The target is the uncharacterized protein YmgD from Escherichia coli: QDYNIKNGLPSETYITCAEANEMAKTDSAQVAEIVAVMGNASVASRDLKIEQSPELSAKVVEKLNQVCAKDPQMLLITAIDDTMRAIGKK

The starting antibody Fv, numbered sequentially along each chain, is: VH: QVQLQESGPGLVKPSQTLSLTCSFSGFSLNNLFSSIGWIRQPSGKGLEWLAHIYGDDDKLYNPSLKSRLTISKDTSKNQVSLKITSVTAADTAVYFCAHMENFGGYEEYWGQGTLVTVSS VL: DIQMTQSTSSLSASVGDRVTITCRASQSIDGNLNWYQQKPGKAVKLLIYYADRLQSGVPSRFSGSGSGTDYTLTISSLQQEDFATYFCQQDDDSPYTFGQGTKLEIK

A model of the two together, with the target as the first chain:
Amino acid sequence: QDYNIKNGLPSETYITCAEANEMAKTDSAQVAEIVAVMGNASVASRDLKIEQSPELSAKVVEKLNQVCAKDPQMLLITAIDDTMRAIGKK
Amino acid sequence: QVQLQESGPGLVKPSQTLSLTCSFSGFSLNNLFSSIGWIRQPSGKGLEWLAHIYGDDDKLYNPSLKSRLTISKDTSKNQVSLKITSVTAADTAVYFCAHMENFGGYEEYWGQGTLVTVSS
Amino acid sequence: DIQMTQSTSSLSASVGDRVTITCRASQSIDGNLNWYQQKPGKAVKLLIYYADRLQSGVPSRFSGSGSGTDYTLTISSLQQEDFATYFCQQDDDSPYTFGQGTKLEIK
């Protein structure tokens, strides 16, 4: 199904932290890819200053888990944006 | 339902490698939302975080110890291992593993700990 | 590294007392603060996460508050089973660091 701004957002935009957690139980690779894509979009759209390091992926994953724990019904895209902003803060 | 149990050698000599195992049940360590961490507590002192491993194999180490730490998992055995090389008396502590379960209410589950003494 | 300071290492109190334990971070941690209870021979227990969120199964007499660098754990009416050591921990930035602990003892 094709979407545009007038008709709504892509389906992955609407999944919650809780729904992503359920998806990850059977398709962990798909969820990891969604996180990477949404994280990169957050960095690009907000021009975040992210220090590249071998540990960046682990830091993103840890912060995302904290953000999702606060509100499992929050949209995953919002949680990822919050995550990237926290890591790129200042 | 979630259970974790640490096992280790009890006594290790200086300069050797300390190997610890966390055996777990009641959850799967197979994705980025599932994790196990290691924490230690030297006698009469505070808690010190050592490392985390996620089900997607992402790993994070305490920078002060990173050169001596290796964390790994064997999901077929439901085990996570921690190795600490070149141990000294400063590594004498009770070692805990813990699992974070994030959705439906944040919960942490800790093992009871295992004492490791580094002594000549 | 973010240093966590619990200025009181030991507190004496009686059953029924209101007890407050404080924790200070060396920089703002934006509410990313957990409280743990430790008793000898028992697994460490999470009480409070994200500064003021009560963990499932923890009695309502426990509460947390604070922001920025200054945080408190409050026990509104101390019970016999509450005598333990209490640790704060920040999870804002790695390495995740703990306070030195506050031991709560029977008066």
């Amino acid at each position: 199904q094709d979407y545009n701004i007038k008709n709504g957002l892509p389906s992955e935009t609407y999944i919650t932290c809780a729904e992503a957690n359920e998806m990850a139980k059977t398709d962990s690779a798909q969820v990891a890819e969604i996180v990477a894509v949404m994280g990169n979009a957050s960095v690009a759209s907000r021009d975040l200053k992210i220090e590249q390091s071998p540990e960046l992926s682990a830091k993103v994953v840890e912060k995302l888990n904290q953000v999702c724990a606060k509100d499992p019904q929050m949209l995953l895209i919002t949680a990822i944006d919050d995550t990237m902003r926290a890591i790129g803060k200042k | 339902q979630v259970q974790l149990q640490e096992s280790g050698p009890g006594l290790v000599k200086p300069s050797q490698t300390l190997s610890l195992t966390c055996s777990f049940s009641g959850f799967s360590l197979n994705n980025l939302f599932s994790s196990i961490g290691w924490i230690r507590q030297p006698s009469g002192k505070g808690l010190e975080w050592l490392a985390h491993i996620y089900g997607d194999d992402d790993k994070l180490y305490n920078p002060s110890l990173k050169s001596r730490l290796t964390i790994s998992k064997d999901t077929s055995k439901n085990q996570v291992s921690l190795k600490i090389t070149s141990v000294t008396a400063a590594d004498t502590a009770v070692y805990f593993c813990a699992h974070m379960e994030n959705f439906g209410g944040y919960e942490e589950y800790w093992g009871q700990g295992t004492l490791v003494t580094v002594s000549s | 590294d973010i240093q966590m300071t619990q200025s009181t290492s030991s507190l004496s109190a009686s059953v029924g007392d209101r007890v407050t334990i404080t924790c200070r971070a060396s920089q703002s941690i934006d509410g990313n603060l957990n409280w743990y209870q430790q008793k000898p021979g028992k697994a460490v227990k999470l009480l409070i996460y994200y500064a003021d969120r009560l963990q499932s199964g923890v009695p309502s007499r426990f509460s947390g508050s604070g922001s920025g660098t200054d945080y408190t754990l409050t026990i509104s009416s101390l019970q016999q089973e509450d005598f333990a050591t209490y640790f704060c921990q920040q999870d804002d930035d790695s390495p995740y660091t703990f306070g030195q602990g506050t031991k709560l003892e029977i008066k």

All structures and binding outcomes described here are computed rather than measured.

## Step 1: Position 58

The heavy-chain D58G variant slightly outperforms the starting sequence in predicted binding. D58 hydrogen-bonds to target S57 and rests against A58, whereas glycine only grazes A58. These losses do not explain the gain, although a new backbone hydrogen bond from heavy-chain L32 to target S28 may contribute. The variant becomes the parent sequence.

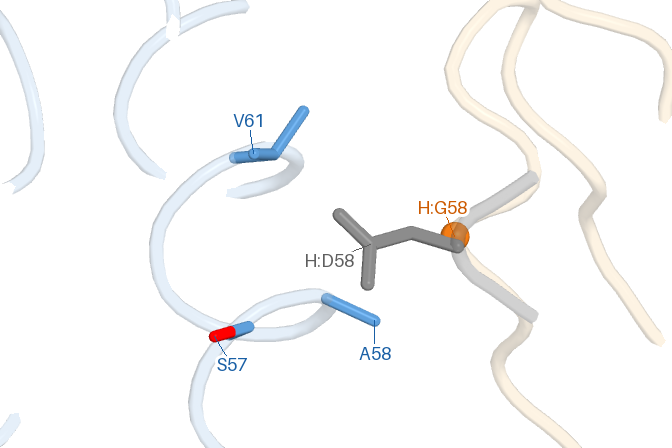
Heavy-chain D58G, with the old side chain in gray, the new residue in orange and target S57, A58 and V61 in blue. Throughout, dashed lines are the polar contacts of just the one model drawn; only those that persist from model to model count as bonds in the text.

## Step 2: Positions 33, 60 and 50

Following heavy-chain F33H/L60F and light-chain Y50I, predicted binding is reduced. Heavy-chain F33 lies across target A20, N21, A24 and V31, but histidine keeps only N21, adding a hydrogen bond. Heavy-chain F60 loses target A58 and K59, while light-chain I50 still meets target K70. Lost nonpolar packing is a plausible cause, and the mutations are dropped.

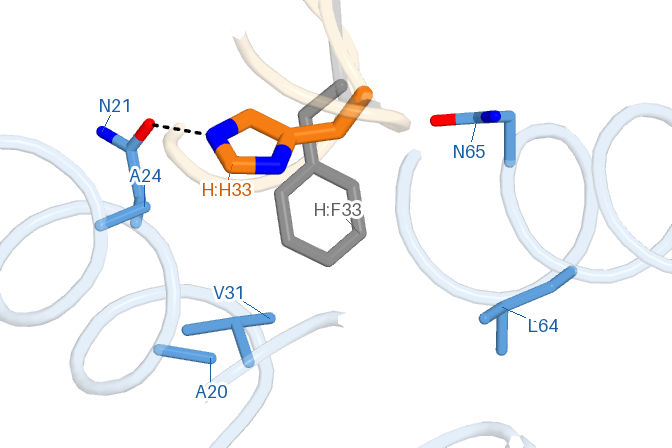
Heavy-chain F33H near target A20, N21, A24 and V31.

## Step 3: Position 53

The model estimates that light-chain R53Y leaves binding essentially unchanged. Tyrosine gives up arginine's hydrogen bond to the target K70 backbone, while light-chain Y50 gains one to K70, perhaps compensating. The parent sequence stands.

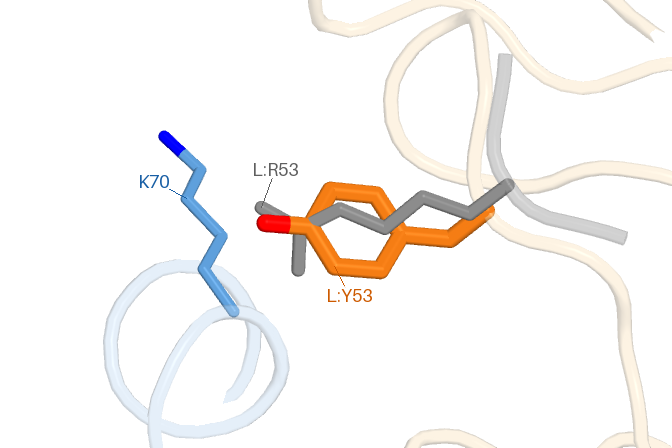
Light-chain R53Y beside target K70.

## Step 4: Positions 32 and 102

Once heavy-chain L32F/N102R is introduced, the antibody is predicted to bind neither more tightly nor more weakly. F32 extends leucine's packing to target A32 and V35, but both mutated positions lose hydrogen bonds to target N65. The effects may cancel, and neither mutation is kept.

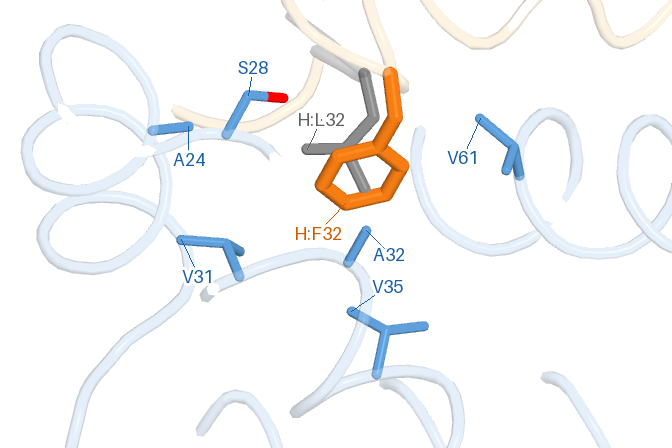
Heavy-chain L32F among target V31, A32, V35 and V61.

## Step 5: Positions 31 and 58

The modelled complex with heavy-chain N31F/G58D is about as tight as that of the parent sequence. F31 reaches target K25 as well as A24, and the restored aspartate again hydrogen-bonds to target S57. Heavy-chain L32, however, loses target V61 and N65, possibly offsetting these gains. The pair is set aside.

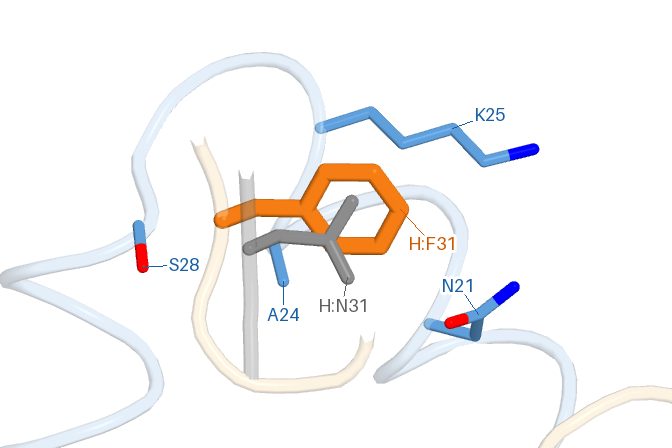
Heavy-chain N31F near target A24 and K25.

## Step 6: Positions 54 and 53

The sequence containing heavy-chain Y54L and light-chain R53L is predicted to bind more tightly. Heavy-chain L54 preserves tyrosine's packing against target V61 and E62 without its hydrogen bond to E62, and light-chain L53 relinquishes the bond to target K70. Heavy-chain L32 and L60 gain contact with target A32 and E55, respectively, so a better fit may outweigh the lost bonds. Both mutations are carried forward.

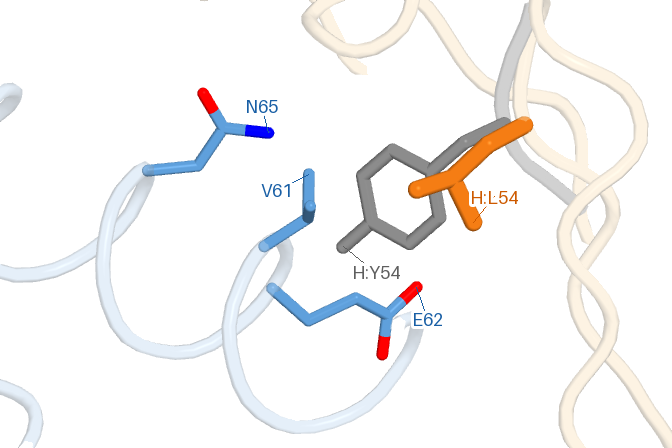
Heavy-chain Y54L beside target V61, E62 and N65.

## Step 7: Positions 59, 101 and 106

Computed binding of the heavy-chain K59M/E101N/Y106V variant slightly exceeds that of the parent sequence. N101 hydrogen-bonds to target N21, where glutamate had no stable contact, and heavy-chain N31 also gains a bond to N21. V106 sits closer against target A69 than tyrosine did, while M59 remains peripheral. No single mutation can be credited, and all three are retained.

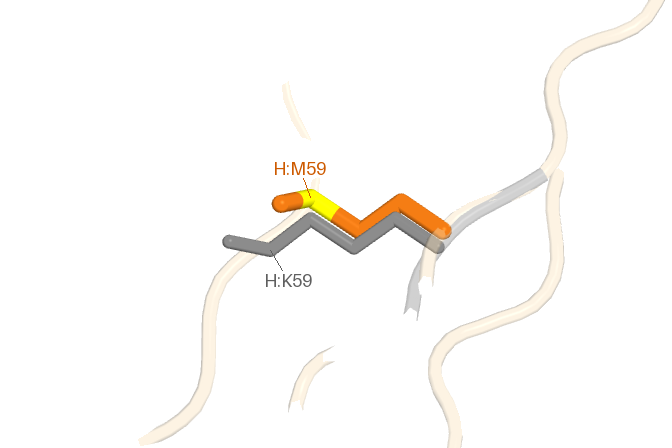
Heavy-chain K59M, with no target residue close enough to draw.

## Step 8: Positions 31, 104 and 93

Following heavy-chain N31L/G104Y and light-chain D93T, predicted binding falls sharply. Where glycine made little contact, heavy-chain Y104 hydrogen-bonds to target N21, E22 and K25, and light-chain T93 gains a bond to target K90. Yet heavy-chain positions 31 and 101 lose their bonds to target N21, suggesting that the new contacts displace a better arrangement. None of the mutations is kept.

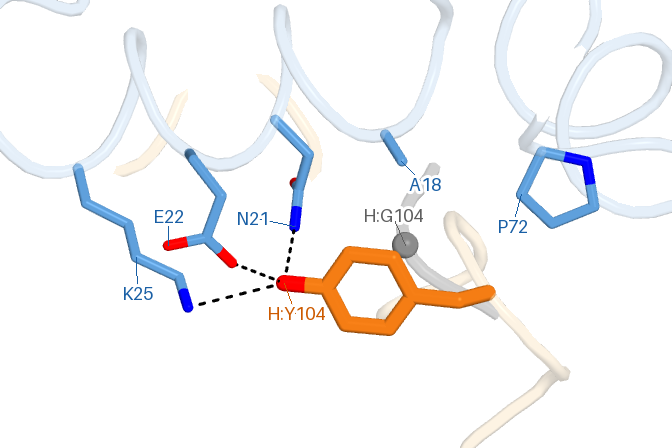
Heavy-chain G104Y among target A18, N21, E22, K25 and P72.

## Step 9: Position 103

The model estimates that heavy-chain F103Y diminishes binding. F103 nestles among target C17, N21, L64, N65 and C68, whereas tyrosine meets only N21 and K25. This largely nonpolar pocket probably accommodates the added hydroxyl poorly. Phenylalanine stays.

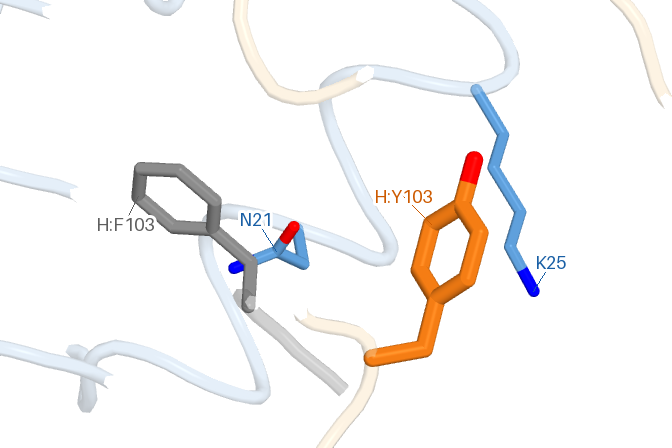
Heavy-chain F103Y near target N21 and K25, with the old binder superimposed on the new pose.

## Step 10: Positions 59 and 101

Once heavy-chain M59L/N101Q is introduced, the antibody is expected to be a weaker binder. L59 remains marginal and Q101 still bonds to target N21, but heavy-chain N30 and N31 lose hydrogen bonds to target S28 and N21, respectively. The longer amide may disturb the neighboring loop. The parent sequence is retained.

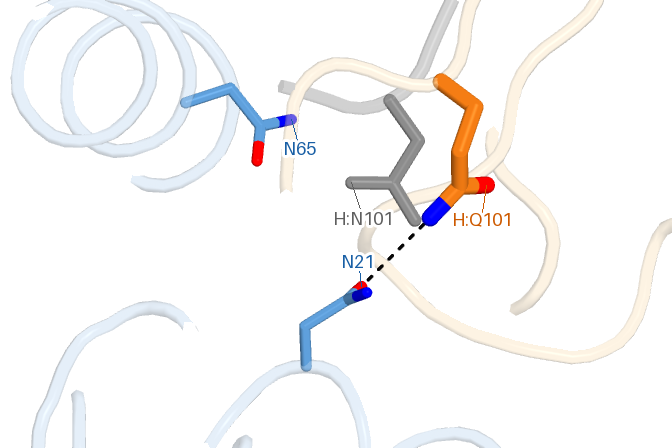
Heavy-chain N101Q near target N21 and N65.

## Step 11: Positions 33 and 53

With heavy-chain F33R and light-chain L53D, the modelled complex is far less tight than that of the parent sequence. Arginine abandons the patch formed by target A20, A24, V31 and V35 and sits beside the like-charged K25. Lost packing and repulsion probably overwhelm the new salt bridge from light-chain D53 to target K70. Both mutations are discarded.

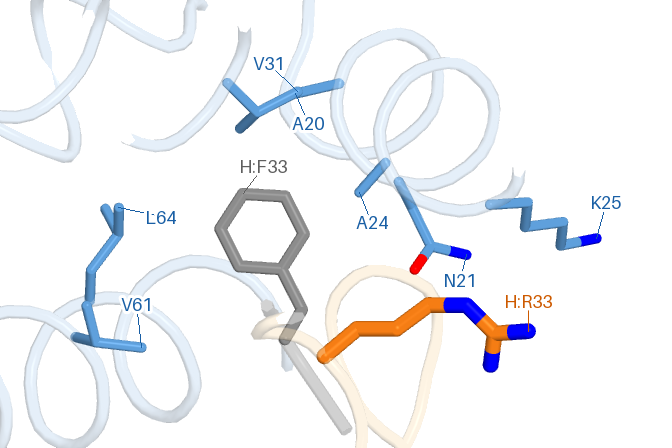
Heavy-chain F33R near target A20, A24, K25 and V31.

## Step 12: Positions 103 and 104

The sequence containing heavy-chain F103W/G104F is predicted to bind much more loosely. W103 keeps the pocket and adds a hydrogen bond to target N65, while F104 presses against target A18 and N21. However, the backbone bond to A18 disappears, as do hydrogen bonds from heavy-chain N30 and N31. The combined bulk may crowd the site, and the pair is dropped.

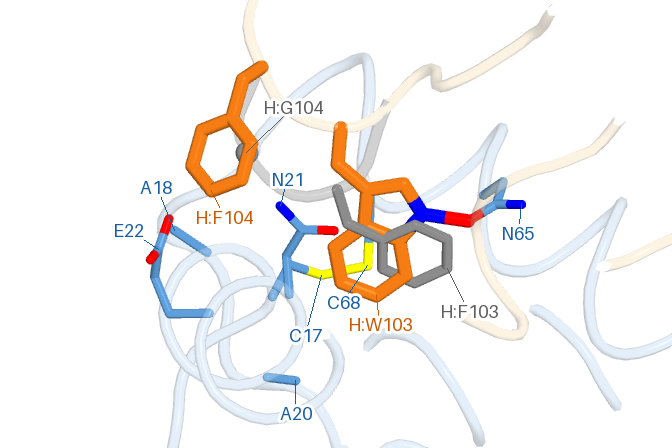
Heavy-chain F103W/G104F among target C17, A18, N21, N65 and C68.

## Step 13: Position 103

The heavy-chain F103I variant parallels the parent sequence in predicted binding. Isoleucine packs against the same residues as phenylalanine, with its backbone bonding to target N65 instead of A18. The pocket therefore seems to need hydrophobicity rather than an aromatic ring. The parent sequence keeps F103.

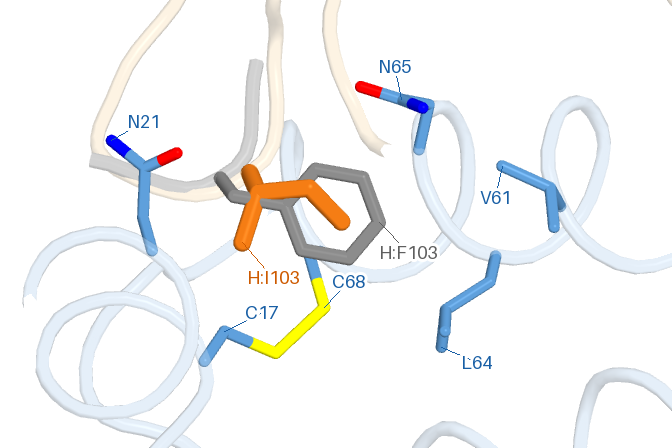
Heavy-chain F103I among target C17, N21, L64, N65 and C68.

## Step 14: Positions 31, 101 and 96

Following heavy-chain N31H/N101E and light-chain Y96R, computed binding is reduced. Heavy-chain H31 loses the hydrogen bond to target N21, although E101 keeps its own. Light-chain R96 trades tyrosine's packing and hydrogen bond with target E62 for a salt bridge, which apparently does not offset the combined losses. The mutations are not adopted.

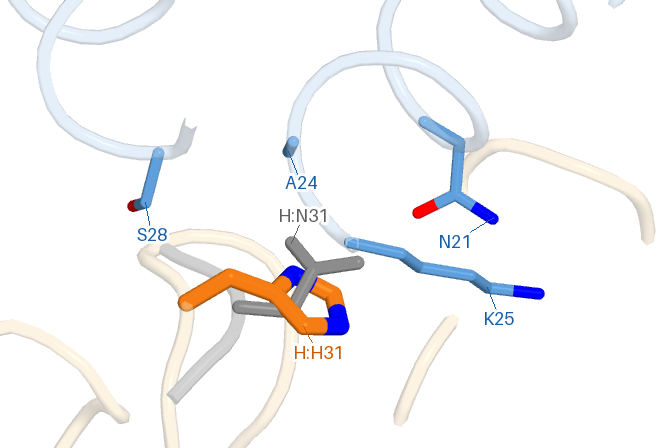
Heavy-chain N31H near target N21, A24 and K25.

## The resulting design

The best design is the step 7 variant, carrying heavy-chain Y54L/D58G/K59M/E101N/Y106V and light-chain R53L. It is predicted to bind far better than the start, with a confidently modelled interface.

Its sequence is: VH: QVQLQESGPGLVKPSQTLSLTCSFSGFSLNNLFSSIGWIRQPSGKGLEWLAHILGDDGMLYNPSLKSRLTISKDTSKNQVSLKITSVTAADTAVYFCAHMNNFGGVEEYWGQGTLVTVSS VL: DIQMTQSTSSLSASVGDRVTITCRASQSIDGNLNWYQQKPGKAVKLLIYYADLLQSGVPSRFSGSGSGTDYTLTISSLQQEDFATYFCQQDDDSPYTFGQGTKLEIK

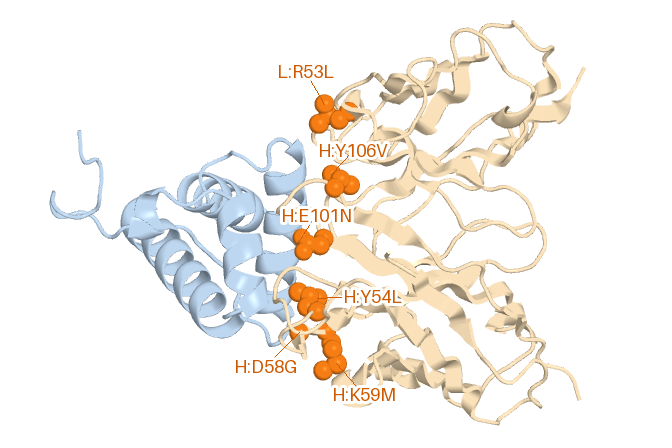
The final complex, with the target in pale blue, the binder in pale orange and side chains differing from the start as orange spheres.

The predictions favor hydrophobic side chains against the target's helices: heavy-chain F33 over target A20, A24 and V31, heavy-chain L32 and L54 around target V61, and phenylalanine or isoleucine at heavy-chain 103 beside target C17, L64 and C68. Polar contacts surround this core. Heavy-chain N31 and N101 offer short amides to target N21, and heavy-chain H52 and light-chain Y96 hydrogen-bond to target E62. Salt bridges, not directly tested, join heavy-chain K66 to target E55 and light-chain D92 to target K63 and K90.

The predictions disfavor tyrosine at heavy-chain 103. On the evidence of combined mutations only, they also disfavor polar or charged residues at heavy-chain 33 and aromatic replacements for heavy-chain G104. An added hydrogen bond or salt bridge is best avoided when it costs core packing or the existing bonds around target N21.